Mutations at the interface of an antibody Fv with Bacteroidales Cas1

The binder covered a surface of strands and loops on the CRISPR-associated protein Cas1, where hydrophobic side chains lay among basic and acidic ones. All structures and changes in binding described here were computed, and none was measured.

Target sequence: MLKRALFFSTPFCLSLRDNQLVIATKEAPNLRKSVPIEDIGVVVLEHQQTTVTLPLLNALSDRNVAVAFATATGCPTPC

Starting binder: VH: QVQLQQSGAEVKKPGESLKISCEASGYNLRYLYIGWVRQMPGKGLEWMGIIDLLDSAKRYSPPFQGQVTITADRSITTAYLEWSSLKASDTAMYYCARINYYDGAGSFDPWGQGTLVTVSS VL: DIQMTQSPDSLAVSLGERATINCESSQTLLYDGSYYLDLAWYQQKPGQPPKLLISWVIRRASGVPDRFSGSGSGTSFTLTISSLQAEDVAVYYCQQEYKSLFTFGQGTRLEIK

In silico complex, binder last:
């Protein structure tokens, strides 16, 4: 089955709605995209200012989606 | 940093088979996804399908399902597009491109140079 | 399936003037209509493969000049060239991805007036 590897190299706000990963930019918060969690193989978080919600992490874990952390810079800011 | 090199132009007759290639090179080729795009003469871009070079998982655009076969050889980081029986209507430029899912995008970057396929009686 | 419709099919713009190309998506299935799909723009010059200009509606690809900008909301998106240069003569395509299905607009031909 085709699965996506998602890399987040700039600040994003990542959340869950209707079993979708909702991806929002910090510079334009109304600019959003959703990805069905069933299509995701791995999520790589490469920026410390990216935020994720606990419901999203739980949904990713329930689907055995790996979440990896890479080298990051800067301080987190909440969405 | 990723570069895509496609096989050379082809001139074929209807009913013949054909397999064209797209070889990836460069740094950091993990999570490599290759898409194939058709451009008929004077026409726009049509996505044909995508393949994950890691495990050969693939998806076809509905009009191309059953019309072509997309395969890969991970050991040489190469994707293939194959016809079992060419039609004159298959005459087109065929591009491969890396599909970049970085930052939640779904865009094509970079592109190969293209392979011109001409099918005529 | 997503259908992408560009307008106009072609346009001619004087050097140094603003060019505006529009792309309309048939996709409206994001939650309550408040979410937007990602959108990319490509430039294709004669005899060359397409080149990525913009992804994520607004983000210029590496090496793309500042005169190129993207915008959009809902199902309507715009590529703007703020000051047209001779090398900008090309066909421009918009593209969306949804659930690993990719759709291109039909293309917009840009010429010097």
């Amino acid at each position: 089955m085709l699965k996506r590897a998602l890399f987040f190299s700039t600040p994003f706000c990542l959340s869950l709605r209707d079993n979708q990963l909702v991806i929002a930019t910090k510079e334009a918060p109304n600019l959003r995209k959703s990805v069905p969690i069933e299509d995701i193989g791995v999520v790589v978080l490469e920026h410390q200012q990216t935020t994720v919600t606990l419901p999203l992490l739980n949904a990713l874990s329930d689907r055995n989606v790996a979440v990896a952390f890479a080298t990051a810079t800067g301080c987190p800011t909440p969405c | 940093q990723v570069q895509l090199q496609q096989s050379g132009a082809e001139v074929k007759k209807p009913g013949e088979s054909l397999k064209i290639s797209c070889e990836a090179s460069g740094y950091n080729l993990r999570y490599l996804y290759i898409g194939w795009v058709r451009q008929m003469p004077g026409k726009g871009l049509e996505w044909m399908g995508i393949i994950d070079l890691l495990d050969s998982a693939k998806r076809y655009s509905p009009p191309f399902q059953g019309q072509v076969t997309i395969t890969a050889d991970r050991s040489i980081t190469t994707a293939y597009l194959e016809w079992s029986s060419l039609k004159a209507s298959d005459t087109a430029m065929y591009y491969c491109a890396r599909i970049n899912y970085y930052d939640g995008a779904g865009s094509f970057d970079p592109w190969g140079q293209g392979t011109l396929v001409t099918v005529s009686s | 399936d997503i259908q992408m419709t560009q307008s106009p099919d072609s346009l001619a713009v004087s050097l140094g003037e603003r060019a505006t190309i529009n792309c309309e998506s048939s996709q409206t299935l994001l939650y309550d209509g408040s979410y937007y799909l990602d959108l990319a723009w490509y430039q294709q010059k004669p005899g060359q493969p397409p080149k990525l200009l913009i992804s994520w509606v607004i983000r210029r690809a590496s090496g793309v000049p500042d005169r190129f900008s993207g915008s959009g909301s809902g199902t309507s998106f715009t590529l703007t060239i703020s000051s047209l240069q001779a090398e900008d003569v090309a066909v421009y395509y918009c593209q969306q991805e949804y659930k690993s299905l990719f759709t291109f607009g039909q293309g917009t031909r840009l010429e010097i007036k």

HC and LC denote the binder's heavy and light chains, each numbered sequentially. At the start, HC lay along the target's N-terminal segment, including L2, R4 and F7, while LC covered target F12, I23 and L31 to K33. Each candidate was made from, and compared with, the best design so far, called the parent sequence.

Candidate 1. For the binder carrying LC K99R, in CDR-L3, association was predicted to be favored over the parent sequence. The lysine had only packed on target P36. Arginine kept that contact and added salt bridges to target E38 and D39, probably because its broad guanidinium group could span both helical acids. The mutation was carried forward.

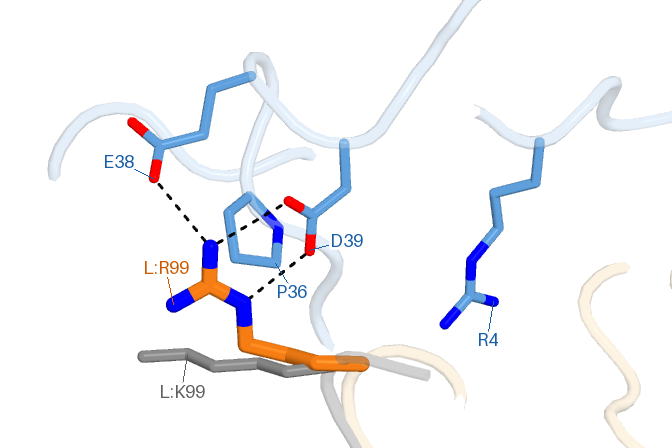
LC K99R near target P36, E38 and D39, with the old side chain gray, the new one orange and target residues blue. In every panel, a dashed line is a polar contact in that particular model; the description keeps to bonds found in a majority of the models.

Candidate 2. The LC D32P variant, in CDR-L1, was predicted to bind no differently. The aspartate, initially salt-bridged to target R17, only grazed it in the parent sequence, and proline made no lasting contact. There was apparently little to lose, and the parent sequence stayed.

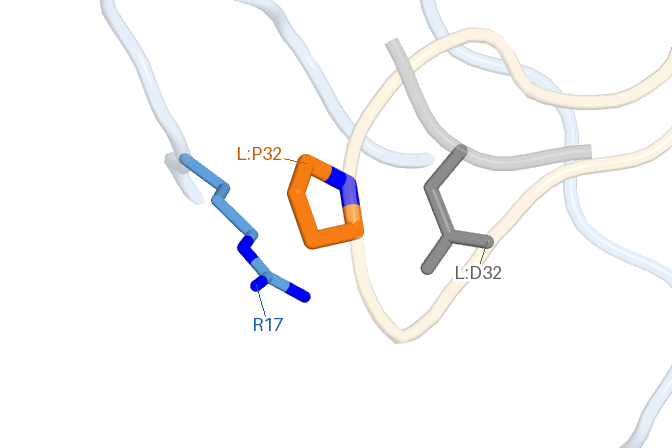
LC D32P near target R17.

Candidate 3. With HC G104L, in CDR-H3, predicted association deteriorated. Leucine packed on target L6, F8 and I23, but glycine's backbone hydrogen bond to target K33 disappeared. Fitting the larger side chain may have displaced the loop at a cost the packing did not repay. It was dropped.

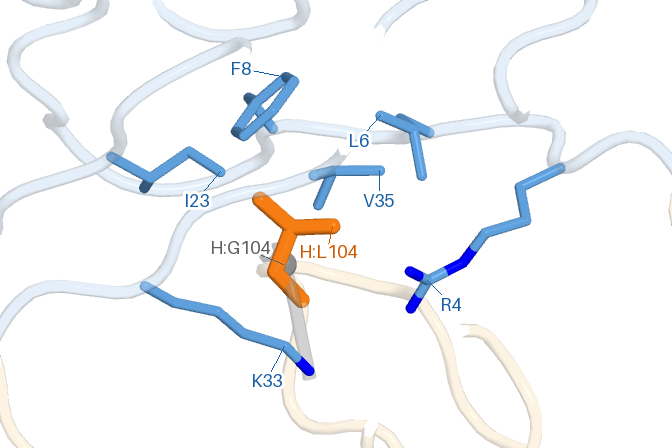
HC G104L among target L6, F8, I23 and K33.

Candidate 4. For the binder carrying HC I50Y, in CDR-H2, association was predicted to be strongly disfavored. Both residues packed on target L2, but HC Y33 lost its own packing on L2 and its hydrogen bond to the target K3 backbone. The added ring probably crowded this neighbor, and isoleucine was retained.

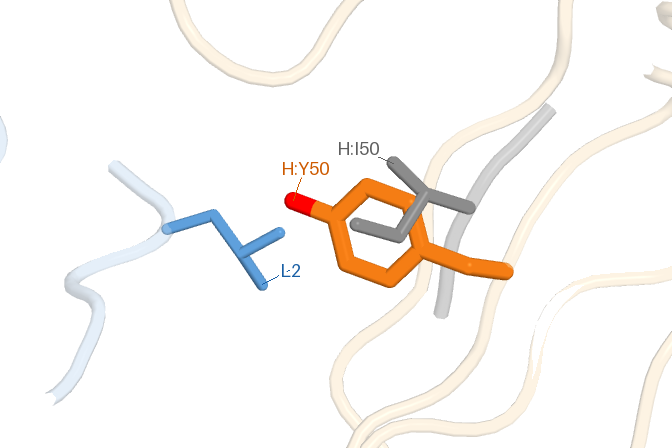
HC I50Y beside target L2.

Candidate 5. The HC D103T variant, in CDR-H3, was predicted to bind worse. Aspartate had hydrogen-bonded to target F7, S9 and T10 and packed on S9 and F12, whereas threonine merely brushed F7 and F12. The HC G104 bond to target K33 also went. A branched, neutral side chain seemed unable to support this polar network, so it was discarded.

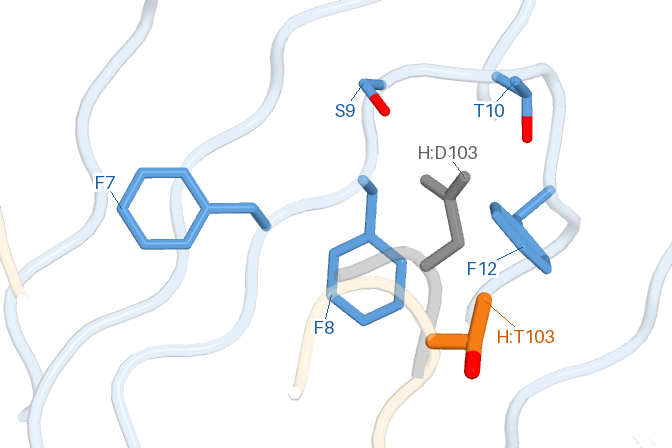
HC D103T beside target F7, S9, T10 and F12.

Candidate 6. With HC K58N in CDR-H2 and HC Y101R in CDR-H3, modelled association weakened. Position 58 hardly reached target L2 in either form. R101 kept tyrosine's packing on target R4 and added packing and a backbone hydrogen bond with target F7, but placed a positive charge beside R4. Repulsion was a plausible cause, although neither mutation was tested alone. Neither was kept.

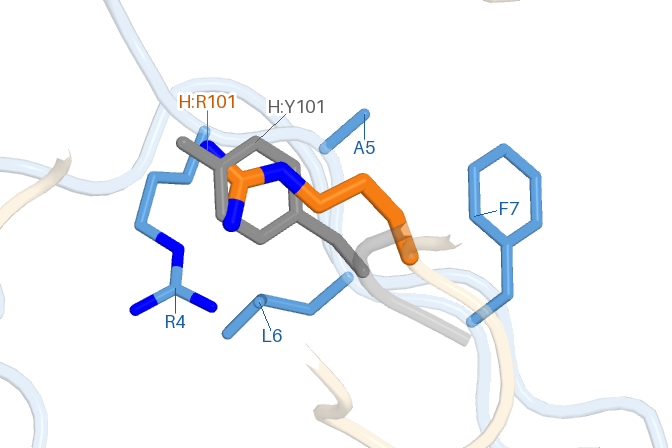
HC Y101R near target R4 and F7.

Candidate 7. For the binder carrying LC D32F, predicted association was on par with the parent sequence. Phenylalanine replaced a glancing contact with packing on target R17 and D18. Together with the proline result, this suggested a tolerant position where extra contact counted for little. Aspartate stayed.

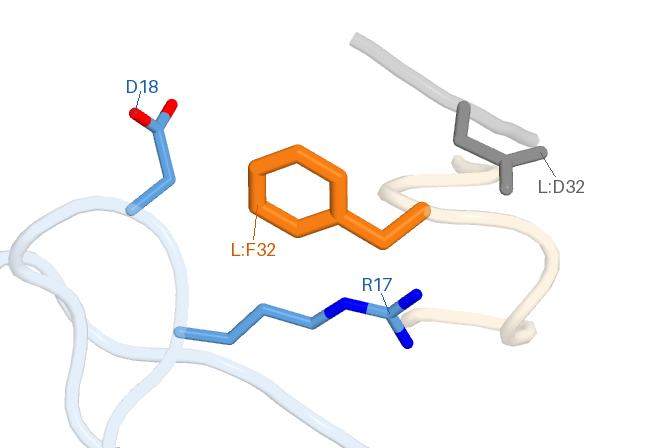
LC D32F near target R17 and D18, with the old binder laid onto the new pose.

Candidate 8. The LC S34N variant, in CDR-L1, showed no clear change in predicted binding. Serine had skimmed target N30 and R32, and asparagine found no stable partner. This exchange of small polar residues appeared peripheral and was not adopted.

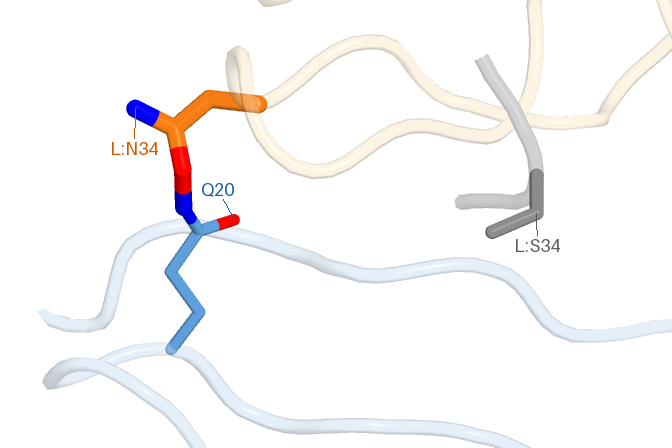
LC S34N and target Q20, with the old binder laid onto the new pose.

Candidate 9. With HC G104P, predicted association held. Proline packed on target F8 and I23 and, unlike leucine, preserved the backbone hydrogen bond to target K33. Its compact ring may have fitted more easily, though LC W56 lost packing on target L31 and R32. Glycine remained.

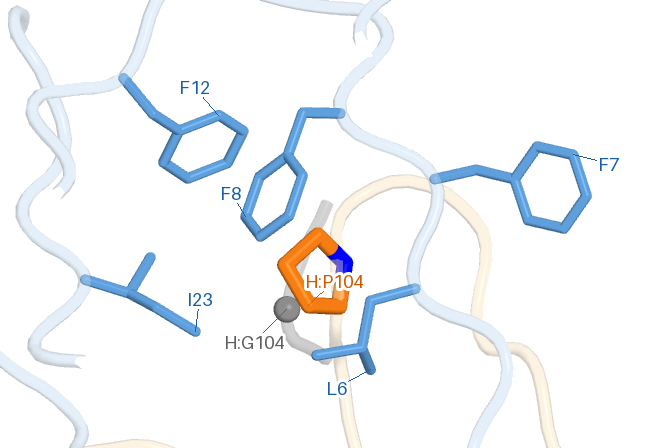
HC G104P near target F8 and I23.

Candidate 10. For the binder carrying HC Y102R in CDR-H3 and LC L37E in CDR-L1, association was computed to be favored. R102 kept tyrosine's packing on target F7 and added a salt bridge to target E46, while E37 packed on target L31 as leucine had. HC A105 also gained a backbone hydrogen bond to target K33. The new charge pair may have helped, but the mutations' shares could not be separated. Both entered the parent sequence.

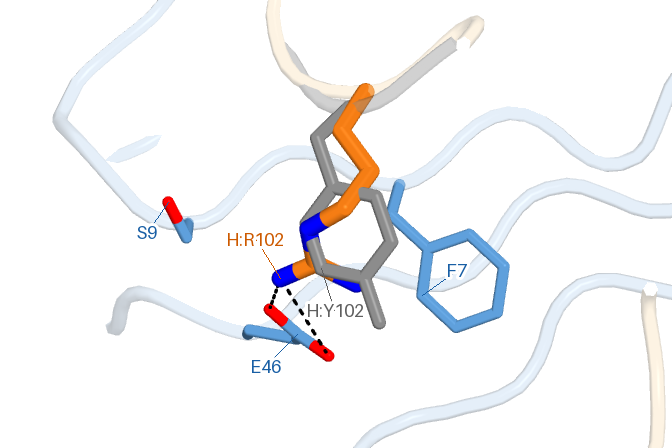
HC Y102R near target F7, S9 and E46.

Candidate 11. The LC S34E variant was predicted to bind about as well as the parent sequence. Serine now lightly touched target R17, D18, Q20 and S34. Glutamate packed on R17 without forming a salt bridge, so its charge apparently went unused. It was not taken further.

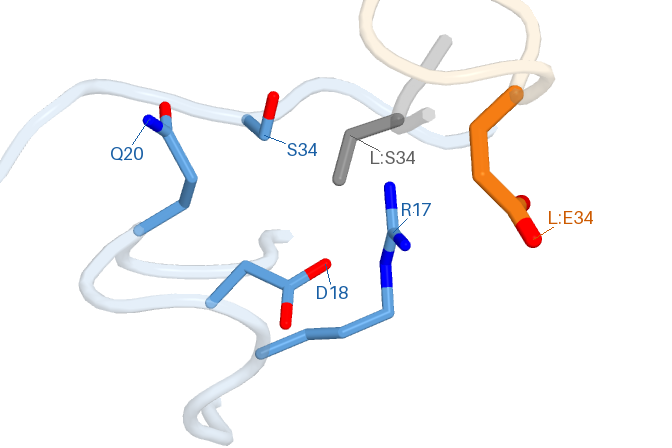
LC S34E near target R17, D18 and Q20.

Candidate 12. With HC Y101L, predicted association improved. Tyrosine had packed on target R4, while leucine packed on target F7, a natural hydrophobic partner. CDR-L1 also gained hydrogen bonds, from LC G33, S34 and E37 to target R17, Q20 and R32 respectively. Some HC contacts lapsed, including those of I50 with target L2 and D103 with target S9. The benefit may therefore have come partly from a resettling of the whole interface. The mutation was carried forward.

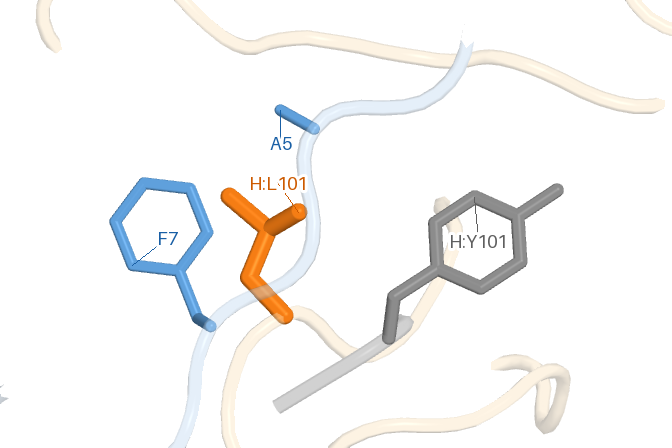
HC Y101L near target A5 and F7, with the old binder laid onto the new pose.

Candidate 13. For the binder carrying LC D38Y, in CDR-L1, modelled association was disfavored. Tyrosine still packed on target K33 but gave up aspartate's salt bridge to it, and HC Y33 lost packing on target R4 and A5. The lysine seemed to need a countercharge more than an aromatic cover, and aspartate was retained.

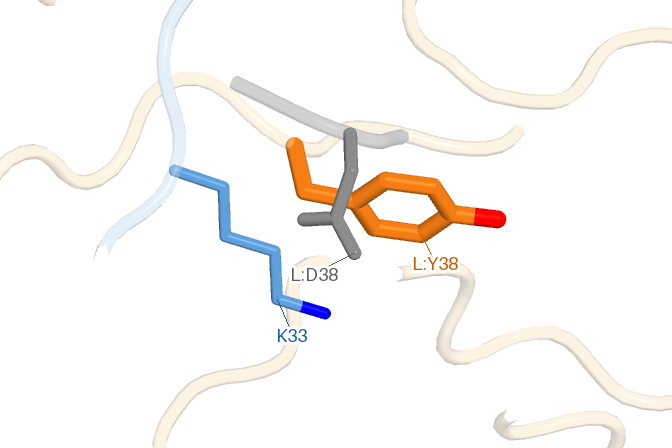
LC D38Y beside target K33.

Candidate 14. The variant combining HC D103Q and LC E37L was predicted to bind far worse. D103 by now made only faint contact with target F7 and F12, and glutamine added hydrogen bonds to target F7 and S9 and packing on F8 and F12. L37 packed on target L31 and R32 but lost glutamate's hydrogen bonds to the R32 backbone. HC Y33 again came away from target R4 and A5. These losses may have outweighed the gains, and the pair was dropped.

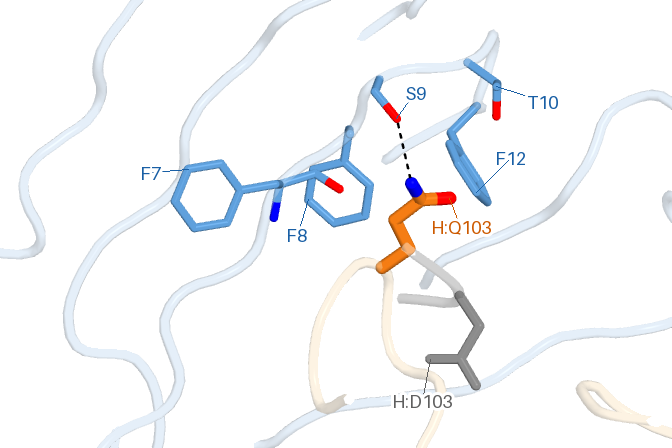
HC D103Q near target F7, F8, S9 and F12, with the old binder laid onto the new pose.

Candidate 15. With LC E37L alone, predicted association declined. Leucine kept the backbone-to-backbone bond with target R32 but lost glutamate's other hydrogen bond to that backbone and its packing on target L31. Glutamate thus contributed in this parent sequence, perhaps through its polar tip, and was kept. The steeper fall in candidate 14 suggested that HC D103Q carried a further cost, which its own contacts did not explain.

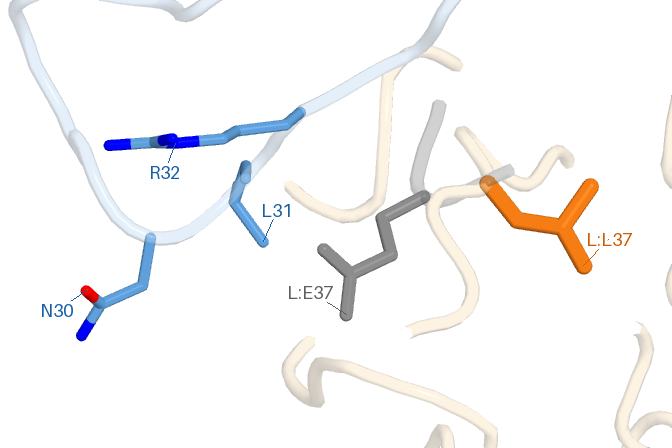
LC E37L beside target L31 and R32.

The best design was candidate 12, which carried HC Y101L and Y102R with LC L37E and K99R. It was predicted to bind far better than the starting design, with a confidently modelled interface.

Final binder: VH: QVQLQQSGAEVKKPGESLKISCEASGYNLRYLYIGWVRQMPGKGLEWMGIIDLLDSAKRYSPPFQGQVTITADRSITTAYLEWSSLKASDTAMYYCARINLRDGAGSFDPWGQGTLVTVSS VL: DIQMTQSPDSLAVSLGERATINCESSQTLLYDGSYYEDLAWYQQKPGQPPKLLISWVIRRASGVPDRFSGSGSGTSFTLTISSLQAEDVAVYYCQQEYRSLFTFGQGTRLEIK

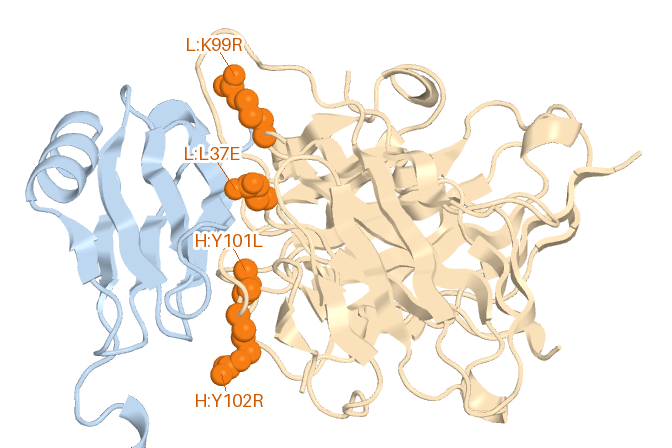
The final complex, with the target pale blue, the binder pale orange and side chains that differ from the start as orange spheres.

Overall, the predictions favored charges matched to the target's own: arginine at LC 99 for target E38 and D39, and aspartate at LC 38 for target K33. They also favored glutamate at LC 37 beside target L31 and R32, and leucine at HC 101 against target F7. HC R102 was supported only as part of a pair, and in the final model it packed on target S9 without the E46 salt bridge.

Several positions that were never varied also carried the modelled interface. Aromatic HC Y31 and Y33 covered the target's N-terminal segment, and LC Y35 and W56 lay against its strands around R32 and K33. LC E97 paired with target R4 and K33, and LC R59 with target E27.

The predictions favored keeping aspartate at HC 103 and a compact residue at HC 104, while LC 32 and 34 were indifferent to the substitutions tried. They argued against aromatic bulk at HC 50, trading a salt bridge for packing at target K33 and, less certainly, placing a positive charge beside target R4.